# Minibinder substitutions against a class II aldolase/adducin domain

The target is a class II aldolase/adducin N-terminal domain-containing protein from unclassified Chloroflexota.

Target sequence: MAICHCHPRTAIALSLSREEIVPIDNEGSYLLKKVPIIWEEFASGTPEMANKLANALQNYKIVMLRGHGSFATGQTLDEAFFWSSTLEEGCQIILAAKAINEPFLEYRKMSDSYTKW

Starting binder: MKIKAKSYEIELSDGSTATYAIDEDAEDPDDYGIVKIPNMGLFEEFKAAIEAGELTGEVSEEEELLELLN

In silico complex, binder last:
């Protein structure tokens, strides 16, 4: 069991304007489904923030602190880091798709579990 | 979340500091660990330093999870 805290730049940028990140790429949609963005008005050294983070990680592989970074959990350090890497790659795809600014075509299979974007 | 851990710092090649905390009571030393890696591009450098035993910096006895992750 490991927790990995990283500073994925694109994910941090997207965290400033939304309450969750829903990946649009195949890997992120399947593996992460969605990533909650949490925020606490008080400094991150507090019991309130620690509890909020721990509770979110009970239900999600990875969570974002708004404007700060990612916290991912895994059975190994490699797994936890992989979630952060998967999120950042997915966020770069979101950024590119927003710049292209064209309607999406659904490509995901009906049999797979995913969060609608 | 609170853990009983010893933490170490590793200075990476870009001058950033990664933090590695190990749960002292875990039977498997990789079973419950906390890592802060500000530069994700240096993850493999960080892993290599751990495996080589090149842990430098301060050893802490017990720390709050959020203190390690700030």
């Amino acid at each position: 069991m490991a927790i990995c805290h990283c500073h994925p730049r694109t994910a941090i940028a997207l965290s400033l304007s939304r309450e969750e990140i829903v990946p649009i790429d195949n890997e992120g949609s399947y593996l992460l489904k969605k990533v909650p963005i949490i925020w606490e008005e008080f400094a991150s050294g507090t019991p309130e923030m620690a509890n909020k983070l721990a509770n979110a990680l009970q239900n999600y592989k990875i969570v974002m602190l708004r404007g700060h970074g990612s916290f991912a959990t895994g059975q190994t350090l490699d797994e936890a880091f992989f979630w952060s890497s998967t999120l950042e790659e997915g966020c770069q795809i979101i950024l590119a798709a927003k710049a292209i600014n064209e309607p999406f075509l659904e490509y995901r299979k009906m049999s797979d579990s995913y969060t609608k974007w | 979340m609170k853990i009983k851990a010893k933490s170490y710092e590793i200075e990476l090649s870009d001058g950033s500091t990664a933090t590695y905390a190990i749960d002292e009571d875990a039977e498997d030393p990789d079973d419950y660990g906390i890592v802060k890696i500000p530069n994700m591009g240096l993850f493999e450098e960080f892993k290599a330093a751990i495996e080589a035993g090149e842990l430098t910096g301060e050893v802490s006895e017990e720390e709050e999870l959020l203190e390690l992750l700030n």

All structures and binding effects here are computed predictions that only experiments could confirm.

## The binder's first helix and C-terminal tail

Step 1 introduces F43->N and L69->N, and predicted affinity decreases. In the starting design, the baseline, helix residue F43 lies against target L77 and F81, while tail residue L69 contacts target H5 and F71. The variant cannot be placed reliably, perhaps because small polar groups replace hydrophobic surface.

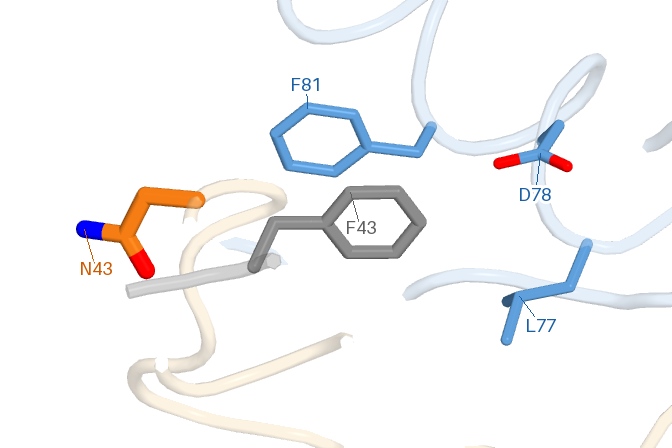
F43->N near target L77, D78 and F81, overlaid on the baseline pose, with the old side chain gray, the new one orange and target residues blue. Here and below, any dashes link polar atoms that lie close in one sampled model; the discussion ignores those that don't recur across predictions.

With G33->Q, F43->S and L69->A, step 2 ranks lower. Binder G33 normally forms backbone hydrogen bonds with target M1 and I3. The new binding mode is uncertain, but the same two hydrophobic side chains are lost as in step 1, suggesting a shared cause.

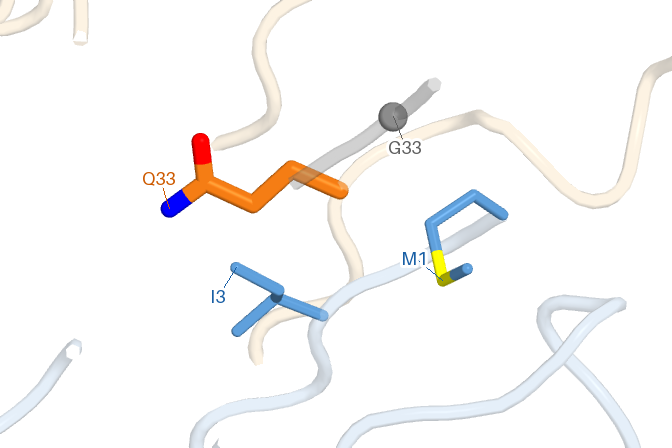
G33->Q near target M1 and I3, overlaid on the baseline pose.

Step 3 makes M1->F and N70->T at the binder's ends, leaving predicted affinity about unchanged. F1 packs against target A54, while T70 trades a hydrogen bond to target S44 for packing. Neither is retained.

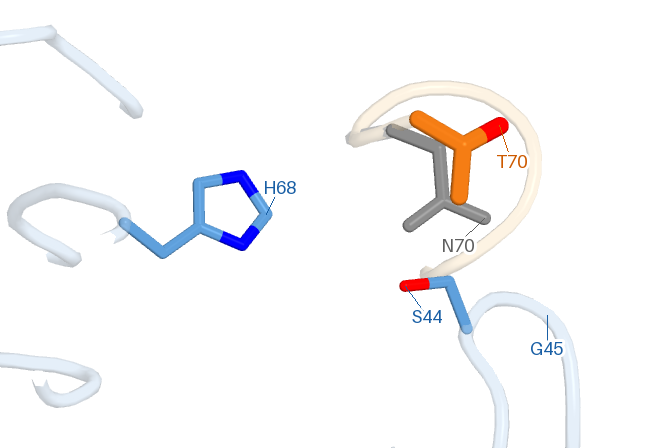
N70->T beside target S44, G45 and H68.

Step 4 pairs D31->E with F43->Y, and predicted affinity increases. Y43 preserves the ring's packing on target L77 and F81 and adds hydrogen bonds to the backbone and side chain of target D78. Tyrosine plausibly suits this hydrophobic patch with a polar edge, although E31, which grazes target M1 and A2, may contribute. This becomes the baseline.

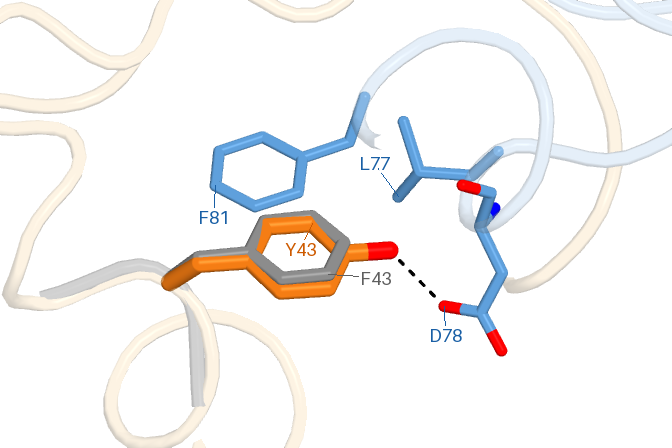
F43->Y among target L77, D78 and F81.

After Y43->I and L66->M in step 5, predicted affinity is much lower. No dependable pose emerges. Binder L66 has no stable contact in this baseline, so the likelier cause is position 43, where isoleucine offers neither ring nor hydroxyl.

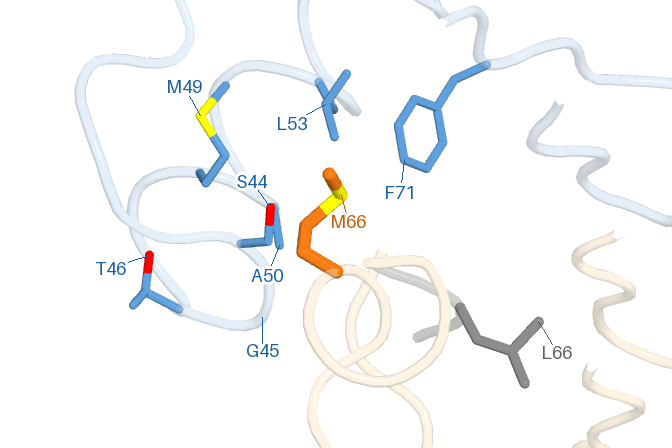
L66->M near target G45, A50 and L53, overlaid on the baseline pose.

Step 6 alters the tail with L65->A, L68->I and N70->A, and ranks about level. Binder position 65 loses its packing on target I3, I68 stays clear, and A70 brushes target S44 and G45. Elsewhere, binder D30 gains a backbone hydrogen bond with target L77. The baseline stands.

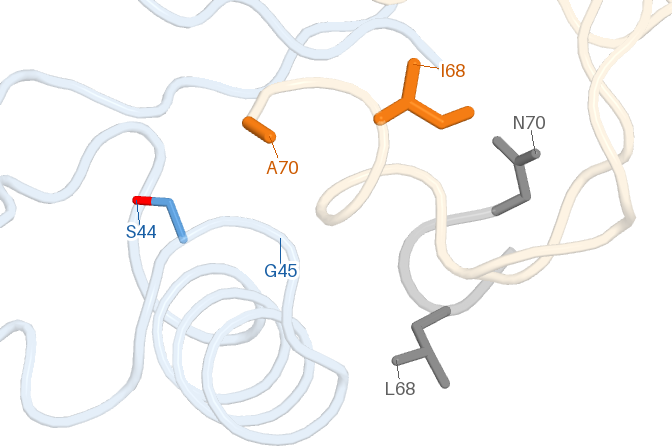
N70->A and L68->I near target S44 and G45, with the old binder overlaid on the new pose.

Step 7, with F46->H, L68->S and L69->Y, is predicted to bind far more weakly. Its placement is unresolved. Of the replaced residues, only F46 even grazes the target, at L77, so the contacts explain little. Losing hydrophobic side chains may unsettle the binder's own fold.

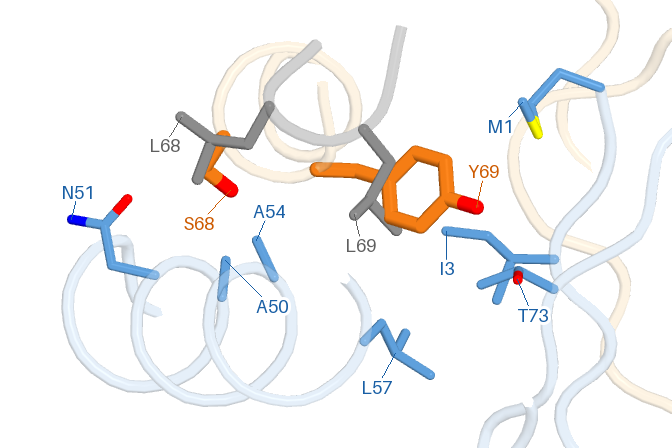
L69->Y and L68->S near target I3, A50, A54 and L57.

## The binder's strands

In step 8, Y32->N, I34->V and K36->F go in together, and the modelled interface improves. N32 hydrogen-bonds to the backbone of target M1, which tyrosine only skimmed, and V34 maintains packing on target I3. F36 reaches target H7 as well as H5, and its flat ring may suit histidines better than lysine does. All three join the baseline, with their separate contributions unknown.

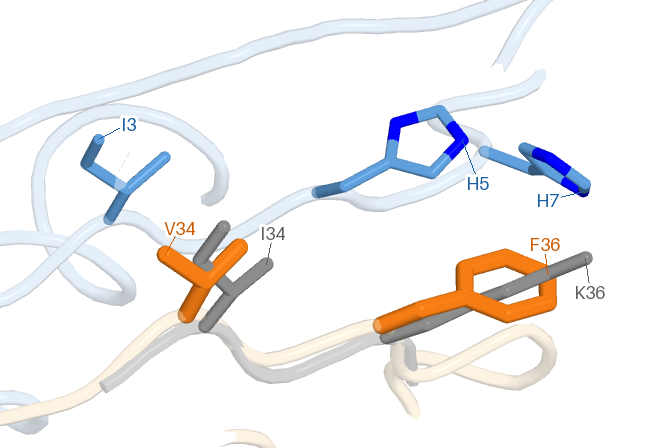
K36->F and I34->V against target I3, H5 and H7.

Step 9 places Y20->L and D23->P in the binder's second strand, and predicted affinity decreases sharply. Neither original residue holds a target contact, and the variant has no trustworthy pose, so the contacts offer no explanation.

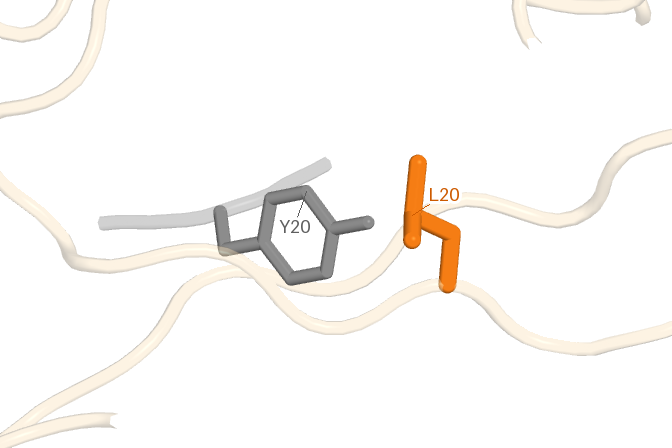
Y20->L overlaid on the baseline pose, with no target residue close enough to show.

Step 10 combines Y20->L with I22->L and ranks higher. Both positions remain off the interface, so any benefit is presumably indirect, perhaps through internal packing. The pair is carried forward, showing that L20 alone cannot account for step 9.

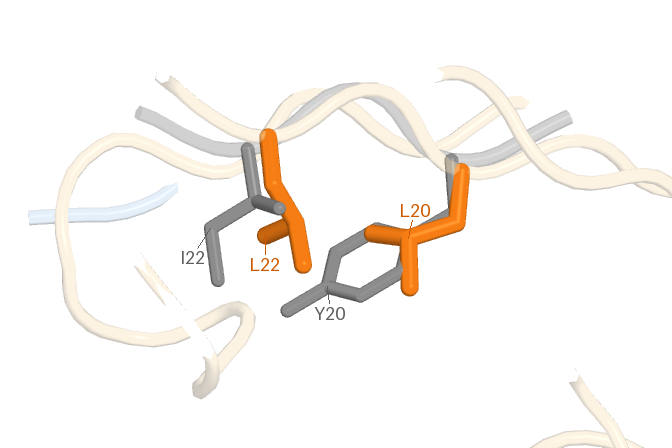
Y20->L and I22->L, with no target residue in range.

## The binder's loops

For N32->W, K47->N and L68->V in step 11, predicted affinity is lower. W32 keeps the backbone bond to target M1 and adds packing there, and binder F46 settles against target L77. However, neutral N47 gives up the salt bridge to target D78, a likely cost, and V68 loses a faint contact with target F71.

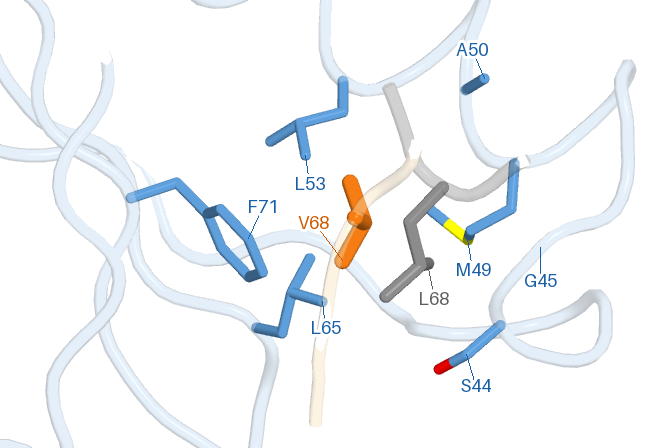
L68->V near target A50, L53 and F71.

Step 12 brings D30->Y, G33->Y and F36->L, and the modelled interface deteriorates markedly. Y33 gains contacts with target M1, A2 and L77, but Y30 loses the aspartate's hold on target M1, T76 and L77. L36 no longer reaches target H7, although binder P38 now does. The new contacts apparently fail to offset those lost.

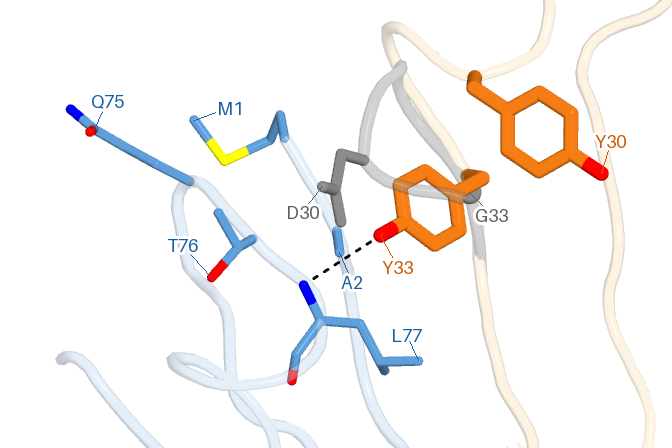
G33->Y and D30->Y around target M1, A2, T76 and L77.

With D23->P, D25->N, D28->S and E63->V, step 13 is predicted to bind more tightly. None of these positions engages the target steadily, though binder L66 gains packing on target I3. Reduced negative charge or a reshaped loop could be responsible. P23, present in step 9, is evidently tolerated here, and all four enter the baseline.

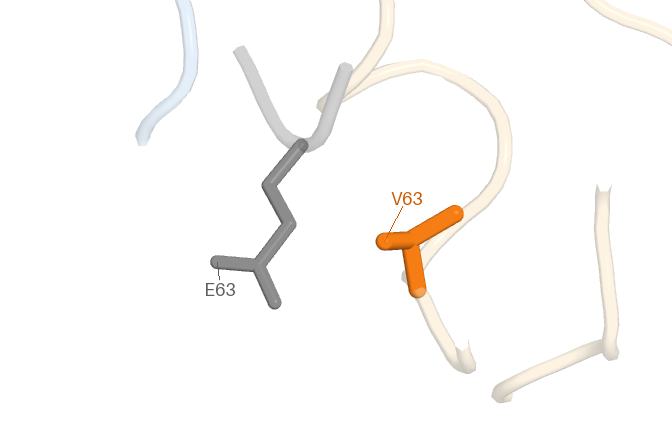
E63->V with the old binder overlaid on the new pose and no target residue nearby.

## The binder's pairing strand and its flanks

Step 14 tests D30->H and I37->H, and ranks far lower. H37 hydrogen-bonds to target H5 and H7 but abandons target F81, and H30 retains only a backbone bond with target L77. Binder P29, N32 and F36 also lose contacts, while E31 picks up a backbone bond with target M1. The added polar bonds seem a poor exchange for packing.

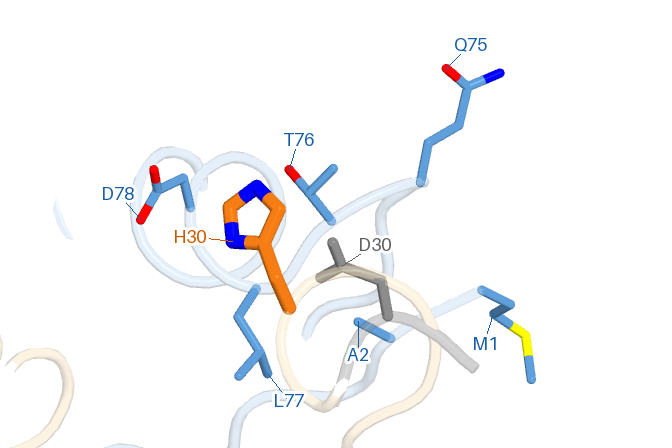
D30->H beside target M1, T76, L77 and D78.

In step 15, F36->E, I37->V, L66->H and E67->D are combined, and predicted affinity decreases steeply. V37 still packs on target F81 and adds C4, but E36 loses target H7. The tail releases target I3, A50, L53 and A54 at position 66, and G45 and P47 at position 67. Binder Y43 also loses its bond to the backbone of target D78. Lost hydrophobic packing is a plausible cause.

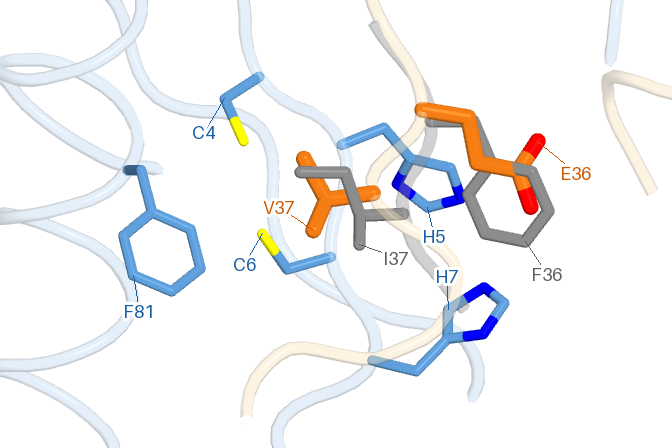
I37->V and F36->E near target C4, H5, H7 and F81.

Step 16 applies N32->F, V35->W and M40->E, and predicted affinity is much lower. F32 and W35 preserve their backbone bonds, and E40 hydrogen-bonds to target S84 but loses S85. Binder I37 gains target C4, while P29, V34 and Y43 lose contacts. Placing a charge beside target C6, P8 and F81 may be costly, and tryptophan may crowd the strand.

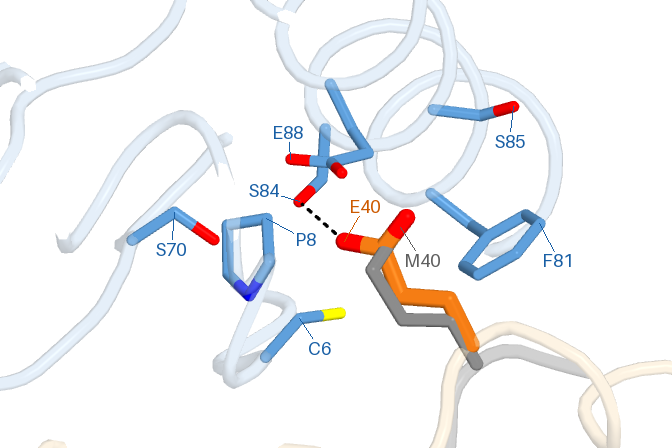
M40->E among target C6, P8, F81, S84 and S85.

## The complete interface

The best design comes from step 13 and includes the substitutions of steps 4, 8 and 10. It ranks far above the start, with a confidently predicted interface.

Final binder: MKIKAKSYEIELSDGSTATLALPENAESPDENGVVFIPNMGLYEEFKAAIEAGELTGEVSEEVELLELLN

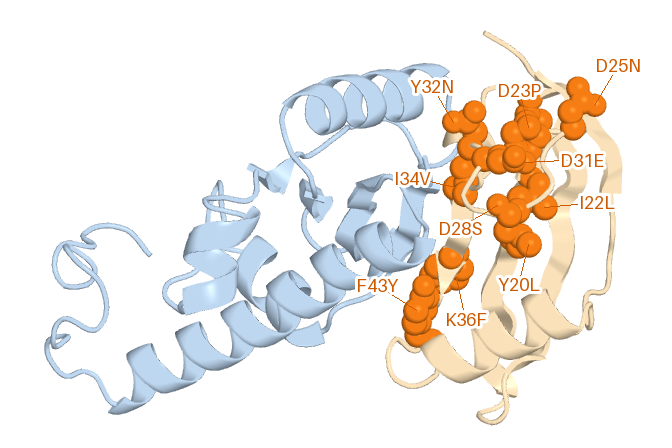
The final complex, with the target pale blue, the binder pale orange and side chains that differ from the start as orange spheres.

The predictions favor a binder whose backbone pairs with target M1, I3 and H5 through residues 30 to 37. Along the pairing strand, they favor compact hydrophobic side chains at 34, 35 and 37, and an aromatic ring at 36 over target H5 and H7. In the preceding loop, D30 grips target T76 and L77, with N32 and G33 continuing the backbone bonds.

Around target F81, the preferred arrangement has a flexible nonpolar M40, a tyrosine at 43 linking target L77 and F81 to D78, and a positive K47 opposite that aspartate. In the tail, hydrophobic L66 and L69 cover target I3, A50, L53, A54 and F71, although these contacts vary between models.

The predictions disfavor nonaromatic residues at binder positions 36 and 43, bulky ones at 30, 32, 33 and 35, polar ones at 37, 40 and 66, and loss of the charge at 47. Each preference is inferred from combined substitutions, so it is less certain than the ranking of the designs themselves.